The starting design was a nanobody directed at a DUF3889 domain-containing protein from Bacillota.

Target sequence: MLHMFNDVITFPPMKQGRTLVKTYNTYPNAIKQVSASLAGIDYGFSEEQGMFFRSETEVSSTVLTPYQFQISVTFGFRSRQFDKPTDAHIKYNVIAEFR

Starting nanobody: EVQLVESGGGLVQPGGSLRLSCTASGMSSRINAMGWYRQAPGNQRELAATIFGERDPIYADSVKGRFTISRDKNTVYLQMNSLKPEDTAVYYCHLFPASGGIISAEYWGQGTQVTVSS

The predicted pose of the binder on its target:
Amino acid sequence: MLHMFNDVITFPPMKQGRTLVKTYNTYPNAIKQVSASLAGIDYGFSEEQGMFFRSETEVSSTVLTPYQFQISVTFGFRSRQFDKPTDAHIKYNVIAEFR
Amino acid sequence: EVQLVESGGGLVQPGGSLRLSCTASGMSSRINAMGWYRQAPGNQRELAATIFGERDPIYADSVKGRFTISRDKNTVYLQMNSLKPEDTAVYYCHLFPASGGIISAEYWGQGTQVTVSS
Repeated sequence: MLHMFNDVITFPPMKQGRTLVKTYNTYPNAIKQVSASLAGIDYGFSEEQGMFFRSETEVSSTVLTPYQFQISVTFGFRSRQFDKPTDAHIKYNVIAEFR
Repeated sequence: EVQLVESGGGLVQPGGSLRLSCTASGMSSRINAMGWYRQAPGNQRELAATIFGERDPIYADSVKGRFTISRDKNTVYLQMNSLKPEDTAVYYCHLFPASGGIISAEYWGQGTQVTVSS
């Protein structure tokens, strides 16, 4: 049986990359496998901050127990001179397969 | 609103025992999973033990055979035996209510300190 949904992780203003996680419970459905994919990115800079050289966004999944999985989102960027980004909202899709 | 109240932490010698308890109140639905995560200074929060439903426990490998989780209605207990210095952490009660799907609120207690002095 497949279950599909969307969720979001919000990163506070930060200067460097960070990983945040969200844990999900599936009991009584035992997890066969879980897949996650990036669905959207919403972040910005003030007009005085200039451009960034590199931005990284990674979404991954990990099965912790037969009934719990975790989505990990790593978000960060590199900028030449300015490092006061806004909040970042990282949306992802999840597909969970149950036994 | 759901509230989790933890108790039972403290200071013990290596080899000692403690029993943690956590009571959930304000539930509008059944409890699907209840348990304990722990966090040592400088580390990420990690699973210690979770009981699914009323009788399906799962333990982290590091505590198997030493910790026992049990549940009575809205209260979860963690019996911690043969405590080691590496068990020193803040223990957080964790709860998932029952829902029609995977997306449900997770709830956390404020944490209770367990210190095992060498």

Residues are numbered sequentially along each chain, without an antibody numbering scheme. The structures and binding effects described here were all computed, so they are plausible estimates rather than measurements.

All three binding loops met the target. In CDR1, N32 hydrogen-bonded to the target's N25 and to the backbone of Y27, against which it also packed. In CDR2, F52 lay against target residues Y27, Y67 and Q68, D56 bonded to and packed against Y27, and I58 covered T65 and P66. In CDR3, F96 rested on the target strand at T23, Y24 and N25, I102 sat among H3, F5, Y24, T26, F69 and F98, and I103 touched F5. Every replacement below was made in the nanobody.

The first candidate changed D to Y at position 56 and I to F at 103, enlarging the residues that met the target's Y27 and F5. It ranked worse than the starting design. No reliable pose emerged, and either the loss of the aspartate's hydrogen bond or the added aromatic bulk could have been responsible.

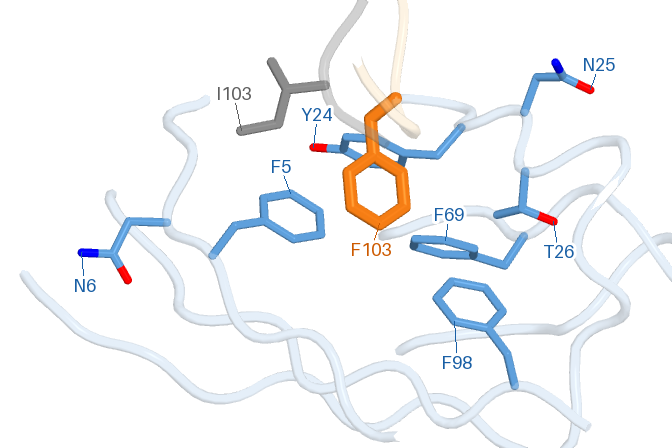
I to F at position 103 near target F5, Y24 and F69, with the old side chain gray, the new one orange and target residues blue. In every panel, a dashed line is a polar contact in that particular model; the description keeps to bonds found in a majority of the models.

Next came F to H at position 96, where the phenyl ring lay on the target's T23, Y24 and N25. This was a better predicted binder and became the best design so far. Histidine kept the same partners, while I103 gained the target's H3, Y24 and F69; I102 lost F5 and Y24, and N32 lost its bond to N25. A smaller, more polar ring may have let CDR3 settle differently, though these exchanges do not clearly explain the gain.

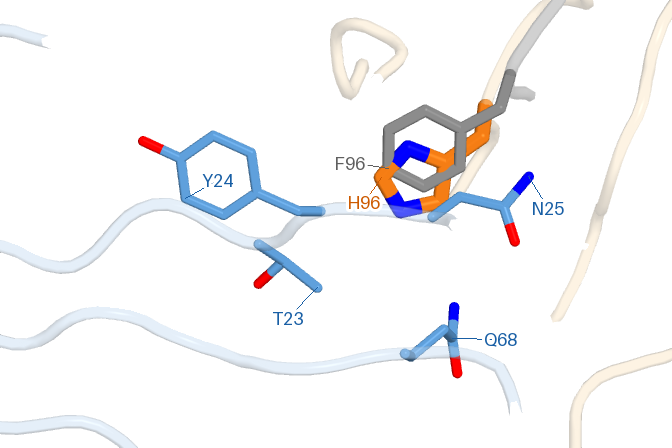
F to H at position 96 beside target T23, Y24, N25 and Q68.

With H96 retained, a candidate combined T to R at position 50, F to Y at 52 and D to E at 56. T50 had grazed the target's Q68, F52 had packed against Y27, T65, Y67 and Q68, and D56 had bonded to Y27. The combination scored far below the best design so far. Its placement was uncertain; a long, charged arginine may have been hard to accommodate, but no replacement was tested separately.

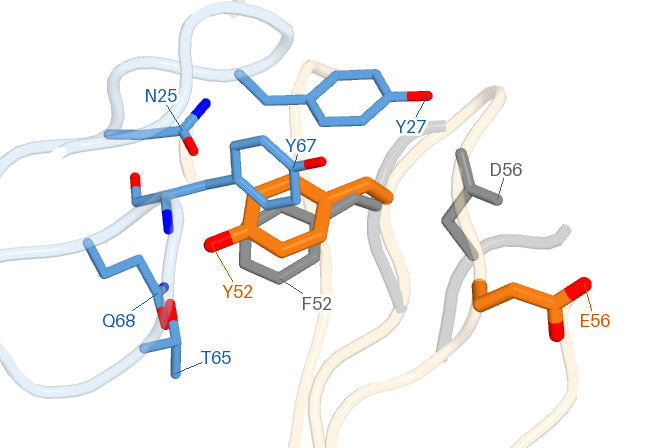
F to Y at 52 and D to E at 56, laid onto the earlier pose near target Y27, Y67 and Q68.

Another paired S to T at position 104 with E to R at 106. The serine only brushed target residues 23 to 25, whereas the glutamate packed against K22 and T23 and hydrogen-bonded to both the side chain and backbone of T23. The pair ranked far worse, with no dependable pose. Reversing a charge beside the target's lysine was one plausible cause.

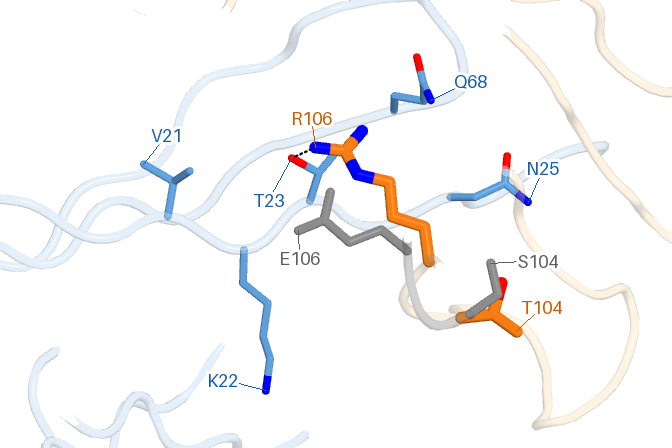
E to R at 106 and S to T at 104 near target K22, T23 and N25.

E to Q at position 106 then altered that same partner of the target's K22 and T23 on its own. It was a far poorer predicted binder and could not be placed with confidence. Glutamine has nearly glutamate's shape but is neutral and trades an acceptor for a donor, suggesting that the carboxylate itself mattered in this pose.

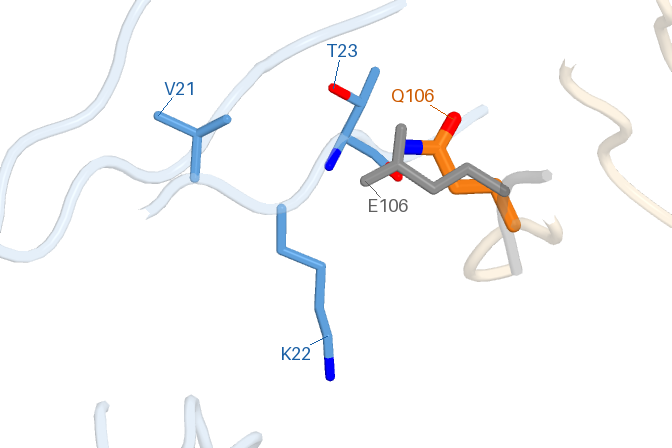
E to Q at position 106 beside target V21, K22 and T23.

The following candidate carried F to S at position 52, H to K at 96 and S to D at 104. These affected the ring against the target's Y27 and Y67, the ring on its 23 to 25 strand, and the serine skimming that strand. It scored far below the best design so far, without a credible pose. Removing both rings probably sacrificed much packing, although the new charges may also have contributed.

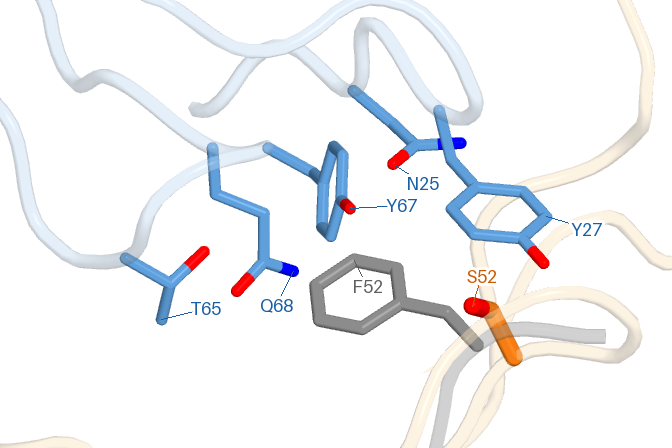
F to S at position 52, laid onto the earlier pose near target Y27, T65, Y67 and Q68.

S to N at position 104 was tried alone, where serine made only glancing contact with the target's T23, Y24 and N25. It ranked far worse and gave no trustworthy pose. Such light contacts did not explain the drop; serine may have suited the limited space or the shape of the loop.

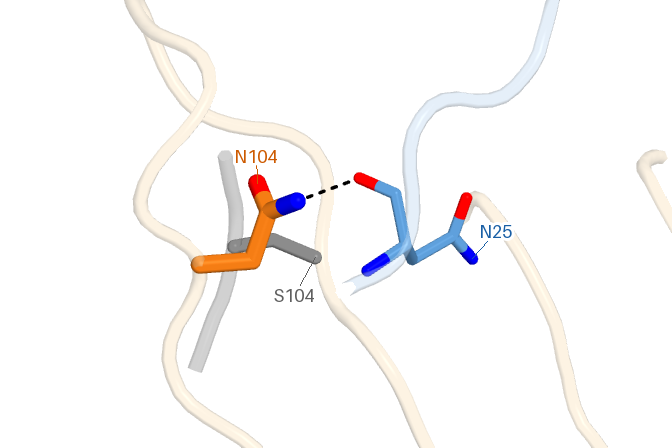
S to N at position 104 beside target N25.

At the base of CDR3, H to Y at position 94 replaced a ring that packed against the target's T23. The result was a poorer predicted binder. Its pose was unresolved, leaving only the inference that the longer tyrosine fitted less comfortably there.

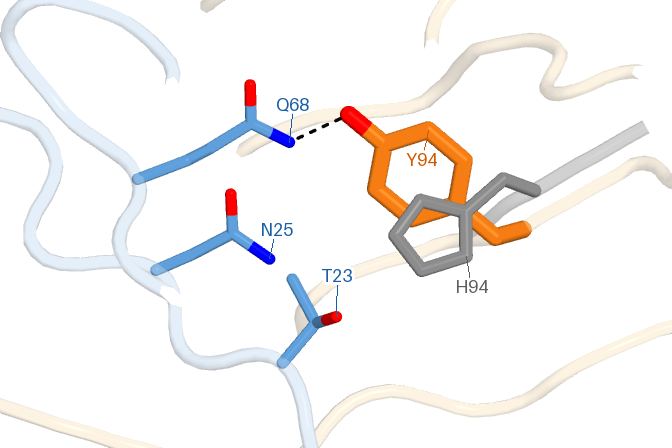
H to Y at position 94 near target T23, N25 and Q68.

A further candidate brought together D to E at position 56, H back to F at 96 and G to I at 101. D56 had bonded to the target's Y27, H96 had covered T23 to N25, and G101 had no lasting contact. It scored above the best design so far and took its place.

The pose shifted. E56 now bonded to and packed against the target's Y67, F96 met T23, N25 and Q68, and I101 reached H3 and F98. The nanobody's N32 regained its bond to N25, framework residue Y37 bonded to Q68, and I102 recovered F5, while H94 lost T23 and I103 lost H3 and F5. Longer reach at 56 and new hydrophobic surface at 101 may both have helped. Since histidine had earlier outranked phenylalanine, the preferred ring at 96 possibly depended on its surroundings.

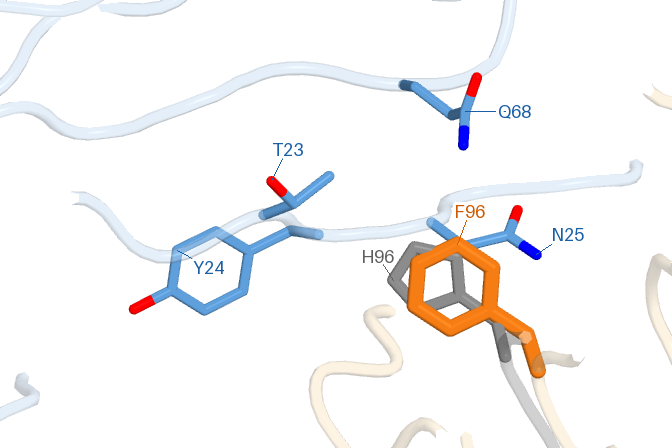
H to F at position 96 beside target T23, Y24, N25 and Q68.

On this new background, F to D at position 52 accompanied F to Q at 96. The first ring had lain against the target's Y27, Y67 and Q68, the second against T23, N25 and Q68. Predicted binding was far poorer, and no firm pose was found. Small or flexible polar groups presumably could not supply the broad packing surfaces of the rings.

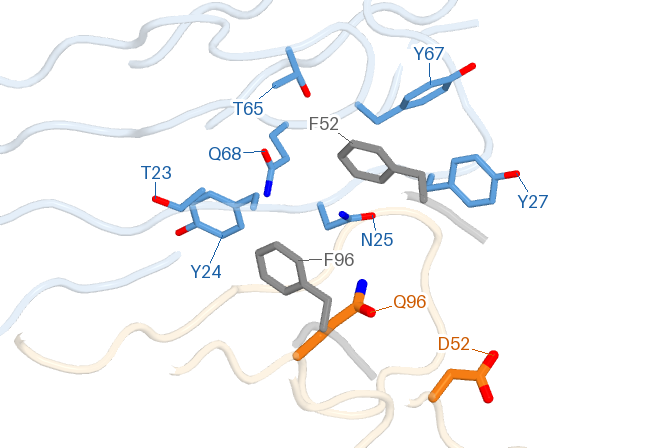
F to D at 52 and F to Q at 96 near target N25, Y27, Y67 and Q68.

In CDR1, N to E at position 32 was combined with A to Q at 33. The asparagine had bonded to the target's N25 and Y27 backbone, and the alanine had just reached N25. This candidate ranked far worse, its position on the target uncertain. Glutamate lacks asparagine's side-chain donor, and both longer residues may have crowded the site.

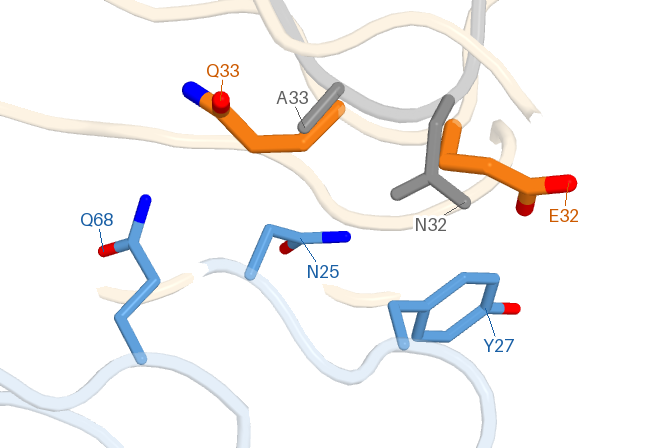
N to E at 32 and A to Q at 33 near target N25, Y27 and Q68.

F to I at position 52 and I to V at 58 shrank the residues covering, respectively, the target's Y27, Y67 and Q68 and its T65 and P66. They scored far below the best design so far. No convincing pose remained, hinting that hydrophobic character was insufficient without the right size and shape.

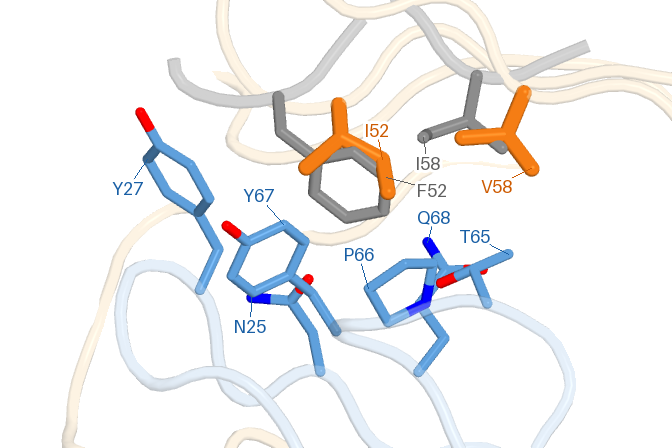
F to I at 52 and I to V at 58 near target Y27, T65, P66 and Y67.

Then came E to L at position 56, I to G at 101 and I to L at 102. E56 had bonded to the target's Y67, I101 had touched H3 and F98, and I102 had nestled among H3, F5, Y24, F69 and F98. The candidate was a far poorer predicted binder with no secure pose. It gave up a hydrogen-bonding group, removed a side chain and altered the branching of another, and any of these might have mattered.

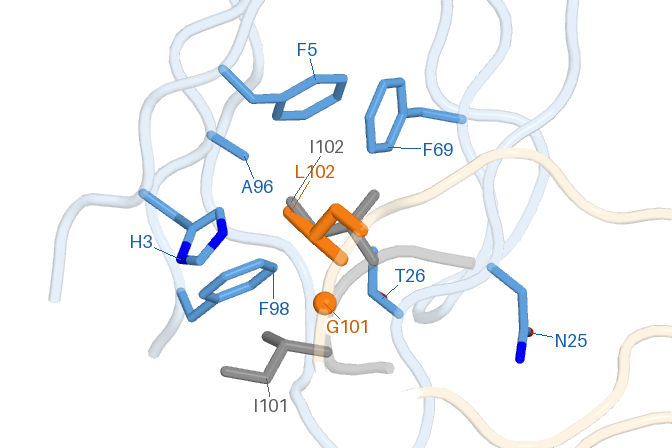
I to L at 102 and I to G at 101 near target H3, F5, F69 and F98.

Another candidate joined F to I at position 52, I to Y at 102 and S to G at 104. The old residues had packed against the target's Y27, Y67 and Q68, its aromatic cluster around F69, and its Y24, respectively. The ranking was far worse, and the pose indeterminate. Tyrosine may have overfilled the cluster, but the lost ring at 52 and a more flexible loop were equally possible causes.

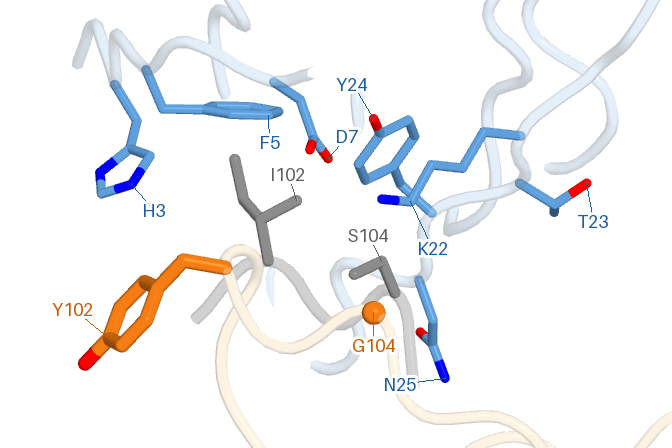
I to Y at 102 and S to G at 104, laid onto the earlier pose near target H3, F5 and Y24.

F to Y at position 52 was next paired with I to Y at 58, again where the nanobody met the target's Y27, Y67 and Q68 and its T65 and P66. This pair ranked better and became the best design so far. Y52 preserved the ring's packing and added hydrogen bonds to T65 and Q68, while Y58 still covered T65 and P66. Hydroxyl-bearing rings seemed to suit this partly polar surface. Y52 had also appeared in a much poorer candidate, so its value could not be separated from its companions.

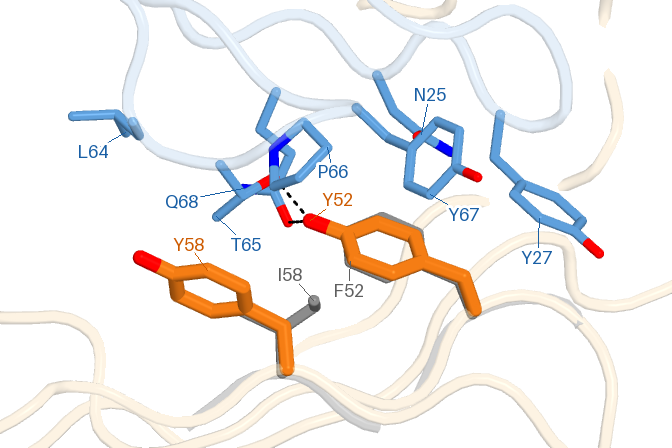
F to Y at 52 and I to Y at 58 near target T65, P66, Y67 and Q68.

With both tyrosines kept, I to G at position 102 and S to E at 104 replaced the residue in the target's aromatic cluster and the serine against its Y24. The candidate scored far below its parent. G102 scarcely reached the target's F5 and D7, and E104 packed against T23 instead. N32 lost its bond to N25 and its packing on Y27, and a backbone hydrogen bond between the nanobody's I103 and the target's N25 disappeared. Emptying the cluster probably loosened the loop, though the glutamate may have shared the blame.

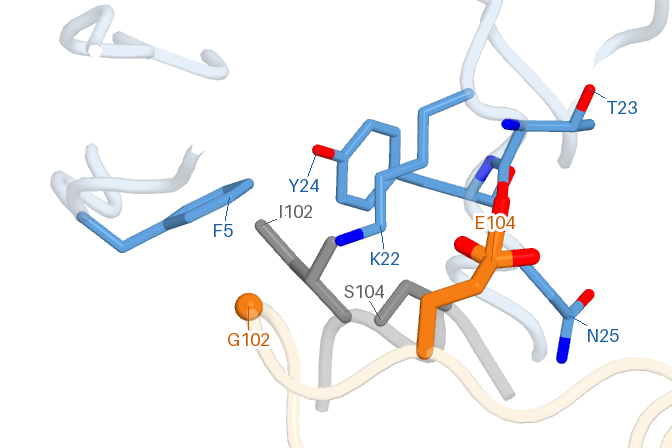
I to G at 102 and S to E at 104 near target F5, T23 and Y24, with the old binder laid onto the new pose.

Y to S at position 58 and I to S at 101 pared back side chains resting on the target's T65 and P66 and on its F98. This was a far poorer predicted binder. S58 retained only T65, and S101 made no persistent contact. Both N32 and the I103 backbone lost their bonds to the target's N25, and S104 left Y24. A new bond from T50 to Q68 and packing of Y52 on T65 and I103 on F5 apparently could not compensate for the reduced coverage.

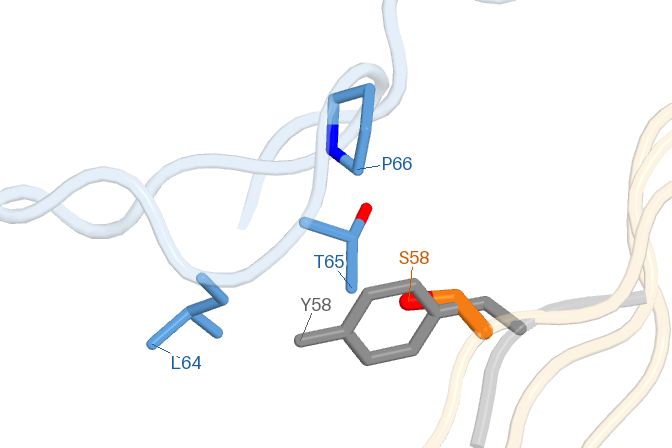
Y to S at position 58 beside target L64, T65 and P66.

I to T at position 103 was combined with A to D at 105. I103 had packed against the target's N25 and bonded to it backbone to backbone; A105 had no regular partner. The candidate scored above the best design so far, and both replacements were kept. T103 preserved the backbone bond without the packing, and D105 remained clear of the target. Elsewhere, Y52 gained packing on T65, Y58 bonded to the L64 backbone and I101 regained H3, although N32 lost its bond to N25. The benefit was probably indirect, since neither new residue added a contact.

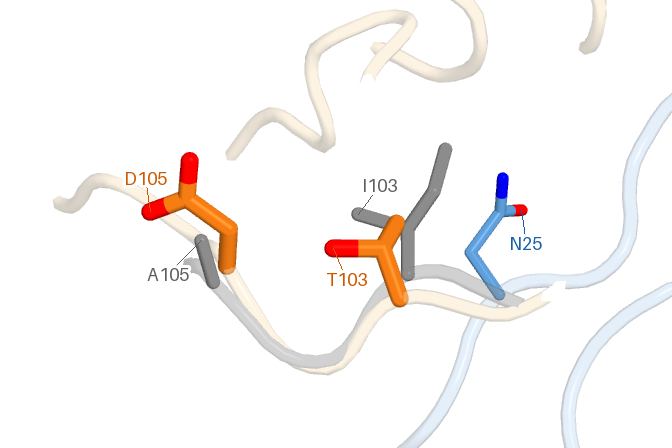
I to T at 103 and A to D at 105 near target N25.

That candidate was the best overall. It ranked far better than the start, with a moderately confident predicted interface, and differed by Y52, E56, Y58, I101, T103 and D105.

Final nanobody: EVQLVESGGGLVQPGGSLRLSCTASGMSSRINAMGWYRQAPGNQRELAATIYGEREPYYADSVKGRFTISRDKNTVYLQMNSLKPEDTAVYYCHLFPASGIITSDEYWGQGTQVTVSS

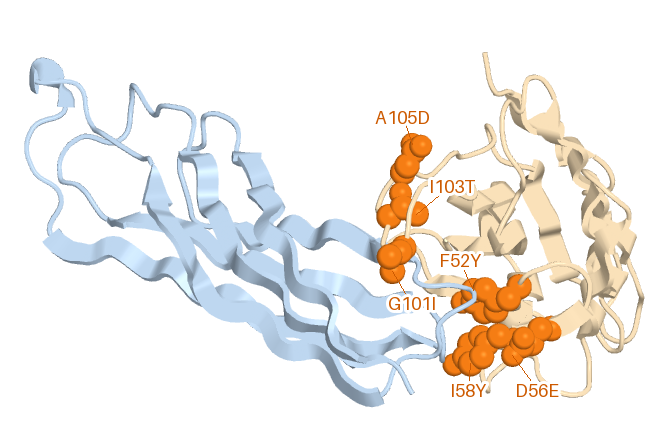
The final complex, with the target pale blue, the nanobody pale orange and side chains differing from the start as orange spheres.

For this target, the predictions favored a binder that engaged three neighboring surfaces. The target's aromatic cluster of H3, F5, Y24, F69 and F98 was best covered by branched hydrophobic side chains, isoleucine at nanobody positions 101 and 102. Its 64 to 68 segment and Y27 suited rings that could also hydrogen-bond, tyrosine at 52 and 58, supported by E56 reaching Y67 and framework Y37 reaching Q68. Along the target's 22 to 27 stretch, the predictions favored a ring at 96, a backbone bond from 103 to N25, a small serine at 104 and asparagine at 32 against Y27.

Single replacements argued most directly against enlarging S104 or H94 and against neutralizing E106, all tested before the pose shifted. Combined replacements suggested also avoiding nonaromatic residues at 52 and 96, smaller ones at 58 and 101, longer ones at 32 and 33, and departures from isoleucine at 102.